# Nanobody variants against a bacterial SH3 domain-containing protein

The target is a bacterial SH3 domain-containing protein: MESKEMTATRKESVIGLVSNCANLRVRKEPDDKAEVLGTIPVDTEVMIEEDEPSSEFYKVFTASGLEGFCMKQFITV

The starting nanobody, numbered sequentially rather than by an antibody scheme, is: EVQLVESGGGVVQPGGSLRLSCAASGFTSGPILMYWYRQAAGIERELIASISDGGSAAYVDSVKGRFTISRDNSENTMYLQMNSLRAEDTGLYYCAAKTHNGPNRFDDYWGQGTLVTVSS

Modelled complex:
């Protein structure tokens, strides 16, 4: 009788790959003029947290713990 | 079944300290990343700290220097040491983990949360 109320909530999501650029900017907001929080190099995997269809940006989470917005054109799914 | 069980929350005065624990079970292999979110009532959850299976830690600016995340892979447990607590740190603290679910997929898991109240 150990599992039910302690069972974690689960959500499945998609991994993308940085492509078509040497370094991809990760931004604080989904805007190409927003503050740059950091950069991630080509061939870096990112975990896609939000994919708003009308937006040019994914919200992503990186293995290094950076969370922000990246232009979809530079991420291959 | 995957379980993530948070503990260590409570009421503390500003400037005080708390240590949160997260006991993980049910993973076939250890998670790639474990991390803490926090959520105040009516607000979107906020990532605050993460740690990889290799022990690399990252923090958001609002907690750098005050919070320390650590992980004991032999006990499958993650910790968050919270020092110099402020009223704005009040919220529900969720243990979370990310693990692979195939070559291009991942699962994200989170527990029920443990409440931290910073109040004078």
């Amino acid at each position: 009788m150990e599992s039910k109320e302690m069972t974690a909530t689960r959500k499945e999501s998609v991994i993308g790959l940085v492509s078509n650029c040497a370094n991809l900017r990760v931004r604080k907001e989904p805007d190409d003029k927003a503050e740059v929080l950091g950069t991630i190099p080509v061939d870096t995997e990112v975990m896609i947290e939000e994919d708003e269809p009308s937006s040019e940006f994914y919200k992503v989470f990186t293995a290094s713990g950076l969370e922000g917005f990246c232009m979809k054109q530079f991420i291959t799914v | 079944e995957v379980q993530l069980v948070e503990s260590g929350g409570g009421v503390v005065q500003p400037g005080g300290s708390l240590r949160l624990s997260c006991a993980a079970s049910g993973f076939t292999s250890g998670p790639i990343l474990m991390y803490w979110y926090r959520q105040a009532a009516g607000i979107e959850r906020e990532l605050i700290a993460s740690i990889s299976d290799g022990g690399s830690a990252a923090y958001v600016d609002s907690v750098k220097g005050r919070f320390t995340i650590s992980r004991d892979n032999s006990e499958n447990t993650m910790y968050l040491q919270m020092n110099s607590l402020r009223a704005e740190d009040t919220g529900l603290y969720y243990c979370a983990a990310k693990t692979h679910n195939g070559p291009n997929r991942f699962d994200d898991y989170w527990g029920q949360g443990t409440l931290v109240t910073v109040s004078s």

Every structure and every effect on binding described here is computed, not measured.

## CDR3 along the target's strand

The first step, D108Q, scores far below the starting design. In the binder's CDR3, Asp108 makes a main-chain hydrogen bond with target Lys11 and lies near target Glu49, a like charge. Glutamine should ease that repulsion and could keep the backbone bond, yet the variant has no reliable predicted placement on the target. The contacts do not explain the loss.

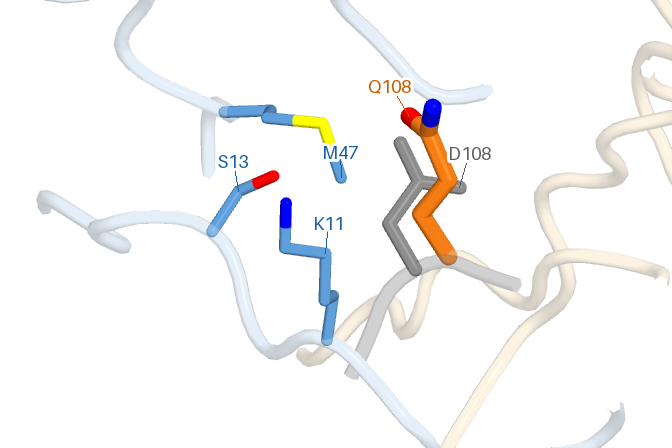
D108Q beside target Lys11, Ser13 and Met47, with the old side chain gray, the new one orange and target residues blue. Throughout, dashed lines are the polar contacts of just the one model drawn; the description keeps to bonds found in a majority of the models.

With H100L and N101G together, the modelled interface deteriorates sharply. The binder's His100 only grazes target Ile15, while its Asn101 hydrogen-bonds to target Glu12. Glycine removes that polar side chain and may loosen the loop, but the new complex is too uncertain to read, and either mutation could be responsible.

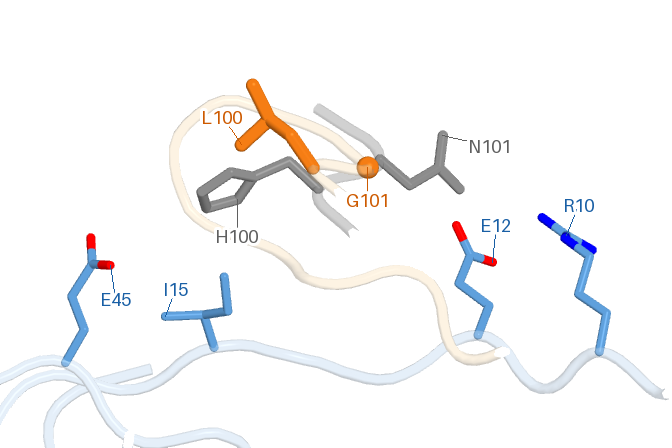
H100L and N101G overlaid on the earlier pose, with target Arg10, Glu12, Ile15 and Glu45.

## The surface around target Met47 and Phe61

Next come Y35K in CDR1 and A58K in CDR2, which score far below the parent sequence, still the starting design. Binder Tyr35 rests against target Phe61, and binder Ala58 just reaches target Ser64 and Gly65. Trading an aromatic ring for a charge beside a phenylalanine is plausibly costly, although neither lysine can be placed with confidence or judged separately.

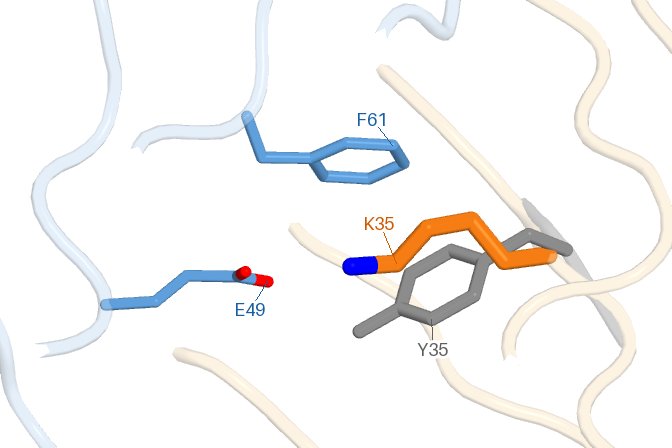
Y35K overlaid on the parent pose, with target Glu49 and Phe61.

The pair K98E and F106T scores below the parent sequence. Binder Lys98 lies against target Met47 and Phe61 and forms a salt bridge with target Glu49. Binder Phe106 pairs its backbone with target Ser13 and covers target Val14 and Met47. No dependable pose emerges, but glutamate would face a like charge and threonine would bury less nonpolar surface, so both may contribute.

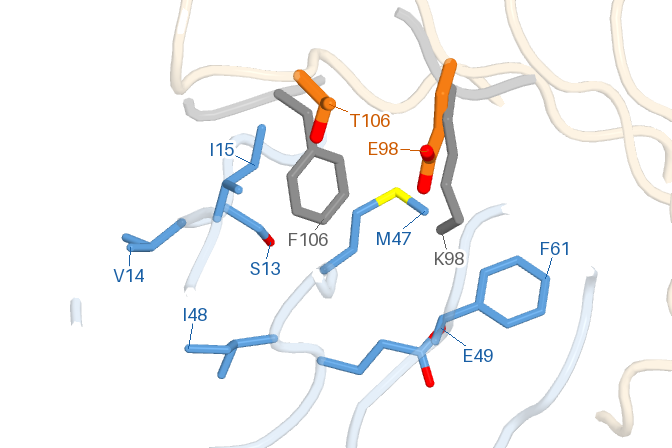
K98E and F106T overlaid on the parent pose, with target residues including Ser13, Met47, Glu49 and Phe61.

Combining K98F with N104F makes the modelled interface deteriorate severely, leaving the binder's position uncertain. Phenylalanine at 98 might suit the target's Met47 and Phe61, but it cannot pair with the charge on target Glu49. Binder Asn104 holds target Ile15 through the backbone, which a new side chain need not disturb. The lost salt bridge is therefore a reasonable suspect, though this step does not isolate it.

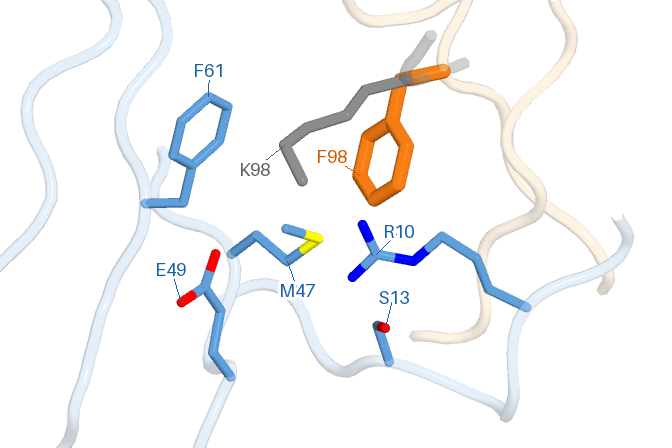
K98F with target Arg10, Ser13, Met47, Glu49 and Phe61.

F106P on its own scores far below the parent sequence. Proline has no amide hydrogen and restricts the backbone, so it probably disrupts the pairing with target Ser13. It also gives up the aromatic ring that covers target Val14 and Met47. The prediction finds no convincing arrangement for this variant.

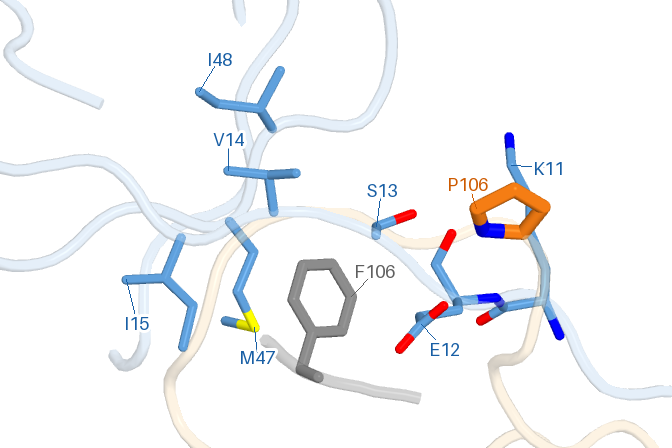
F106P overlaid on the parent pose, with target Lys11 through Ile15, Met47 and Ile48.

## CDR2 and the turn at target Gly65

With A58H, the modelled interface improves. Where alanine only brushes target Ser64 and Gly65, histidine is long enough to settle against that glycine, whose lack of a side chain leaves room for a flat ring. There are changes elsewhere too: binder Ile32 now meets target Met47 and Ala63, and binder Tyr37 loses its hydrogen bond to target Glu49. The gain may thus partly reflect a resettling of the binder. A58H joins the parent sequence.

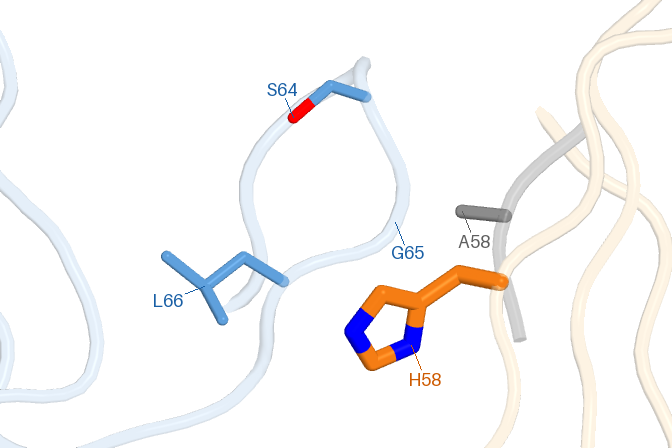
A58H with target Ser64, Gly65 and Leu66.

Adding S50N and D108Q gives a variant that scores far below this new parent sequence. Binder Ser50 lightly touches target Gly65, and binder Asp108 still pairs with target Lys11; neither replacement can be located reliably. Since D108Q alone produces a large drop in the first step, it could suffice here, and we learn little about Asn50.

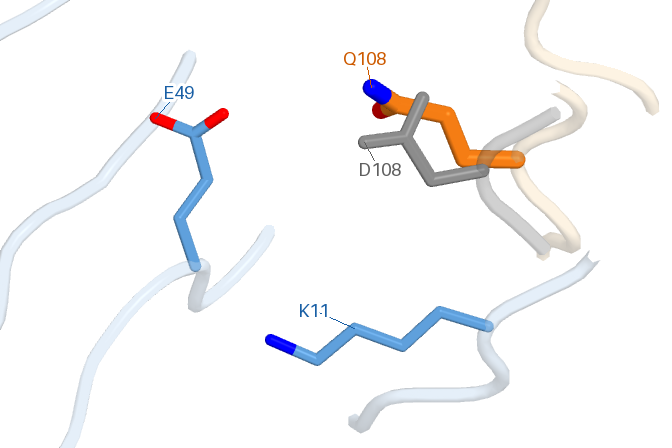
D108Q overlaid on the parent pose, with target Lys11 and Glu49.

## CDR3 side chains across the target's sheet

The mutation F106Y scores far above the parent sequence. Tyrosine keeps the main-chain bond to target Ser13 and all the packing that phenylalanine has in this background, against target Ser13, Val14, Ile15, Met47 and Ile48. It also adds a hydrogen bond to the backbone of target Ile48. The likely benefit is that the hydroxyl anchors a ring that already fits. Tyr106 is carried forward.

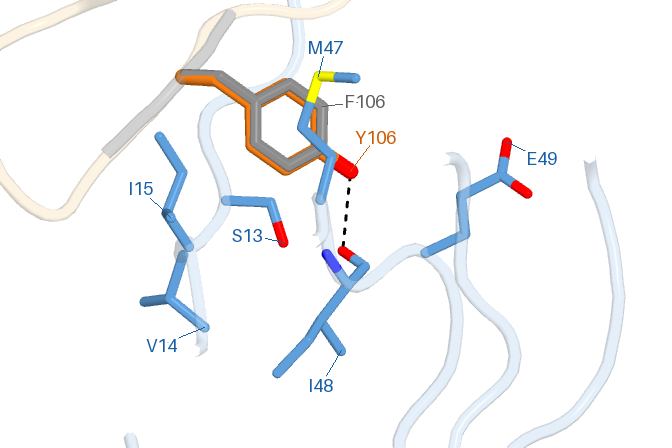
F106Y with target Ser13 through Ile15 and Met47 through Glu49.

At the same position, Y106H causes the modelled interface to deteriorate steeply, and the pose becomes doubtful. Histidine is aromatic and can hydrogen-bond, but it is shorter and more polar. It probably cannot reach the backbone of target Ile48 or cover target Val14 and Met47 as well.

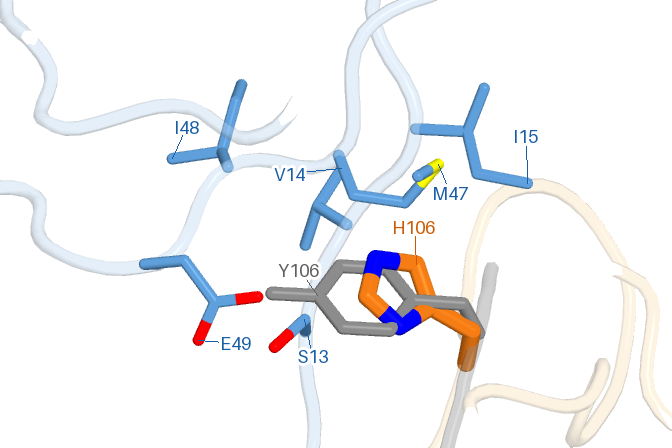
Y106H among target residues including Val14, Met47 and Ile48.

Further along CDR3, Y109K scores far below the parent sequence. Binder Tyr109 lies against target Ala8 and Arg10. Lysine's contacts cannot be read from the uncertain model, but it would replace a broad ring with a flexible, positively charged chain beside an arginine, which seems a poor match in both shape and charge.

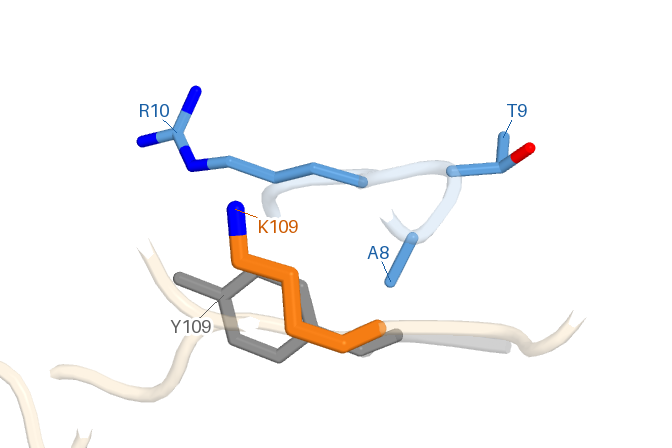
Y109K overlaid on the parent pose, with target Ala8, Thr9 and Arg10.

The next step is Y106T, and the modelled interface deteriorates greatly, with no trustworthy placement. Threonine is generally comfortable in a strand and has a hydroxyl, but it is much too short to stand in for tyrosine against target Met47 and Ile48. A hydroxyl here appears useful when a large ring carries it into position.

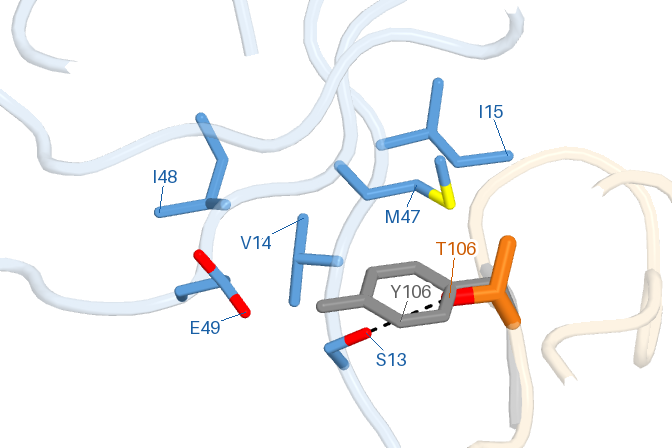
Y106T among target residues including Ser13, Met47 and Ile48.

K98R scores far below the parent sequence. Binder Lys98 fits against target Met47, Glu49 and Phe61 while forming its salt bridge to the glutamate. Arginine keeps the charge, yet the complex is no longer well defined, perhaps because the wider guanidinium group does not fit. Positive charge alone is apparently insufficient.

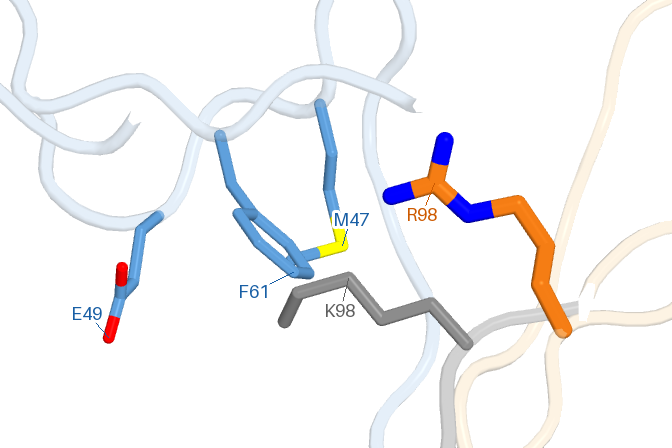
K98R with target Met47, Glu49 and Phe61.

## Around target Arg10 and Glu12

When N104Y and D107Y are made together, the modelled interface improves. Binder Tyr104 retains the backbone bond to target Ile15. At binder position 107, aspartate forms a salt bridge with target Arg10 but sits close to the like charge of target Glu12, whereas tyrosine lies against both residues. Broader packing and less repulsion may outweigh the lost salt bridge, although the credit cannot be divided between the mutations. Both enter the parent sequence.

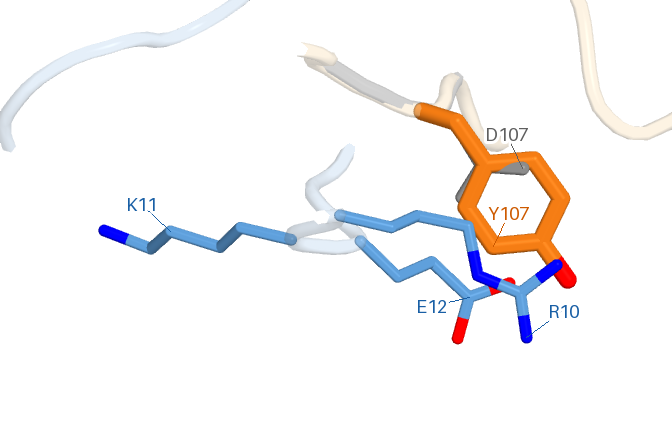
D107Y with target Arg10, Lys11 and Glu12.

N101P with Y109E scores far below that parent sequence and yields no credible pose. Proline removes the binder's asparagine, which hydrogen-bonds to target Glu12, and constrains the loop. Glutamate could in principle pair with target Arg10, but it sacrifices the ring resting on that residue and target Ala8. Either loss could matter.

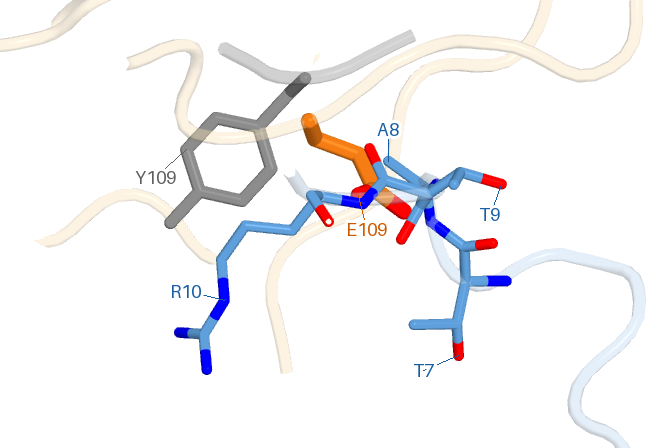
Y109E overlaid on the parent pose, with target Thr7 through Arg10.

## CDR1 beside target Ala63

The mutation I32Y scores below the parent sequence. Binder Ile32 touches both Met47 and Ala63 of the target, while tyrosine keeps only the methionine contact. The compact, branched side chain seems better suited to this nonpolar spot, and isoleucine stays.

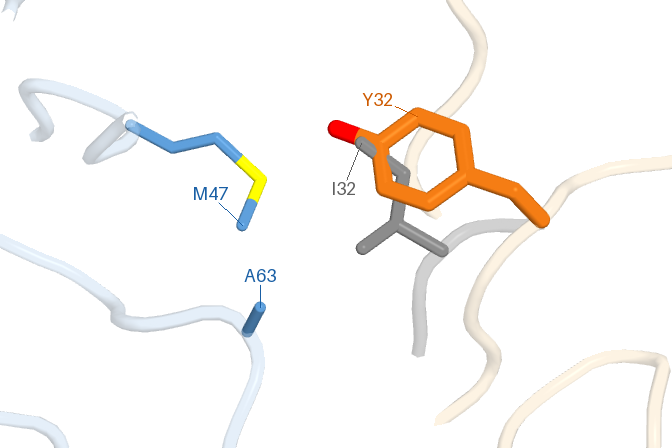
I32Y with target Met47 and Ala63.

## The whole interface

The best design carries A58H, N104Y, F106Y and D107Y, and its confidently predicted interface scores far above the start. Its sequence is: EVQLVESGGGVVQPGGSLRLSCAASGFTSGPILMYWYRQAAGIERELIASISDGGSAHYVDSVKGRFTISRDNSENTMYLQMNSLRAEDTGLYYCAAKTHNGPYRYYDYWGQGTLVTVSS

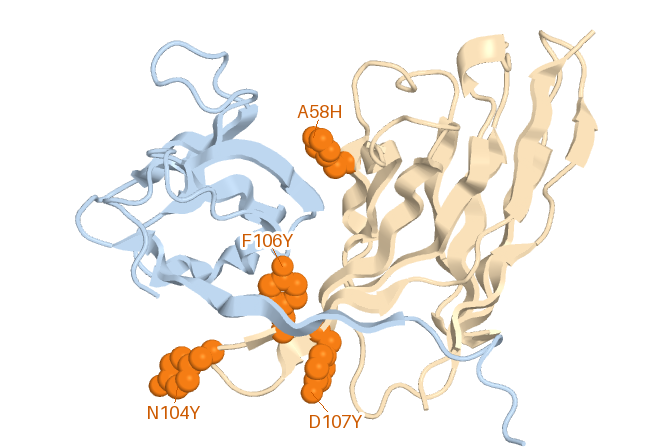
The final complex, with the target pale blue, the binder pale orange and the side chains that differ from the start as orange spheres.

The predictions favor a binder that runs alongside the target's strand, with binder residues 104, 106, 108 and 110 pairing through the backbone with target Ile15, Ser13, Lys11 and Thr9. The clearest side-chain preference is tyrosine at 106, which combines nonpolar packing with a hydrogen bond to target Ile48. The models also favor lysine at 98 against target Glu49, tyrosine at 109 over target Ala8 and Arg10, and aspartate over glutamine at 108, for reasons the contacts leave open. Around this core they prefer histidine at 58 against target Gly65, isoleucine at 32, and tyrosines at 104 and 107, which are supported only as a pair.

The changes to avoid, on these predictions, are a smaller residue or proline at 106, lysine at 109, tyrosine at 32, and even the modest-looking K98R and D108Q. Replacing binder Tyr35 or Asn101 also looks risky, though that evidence comes only from paired mutations.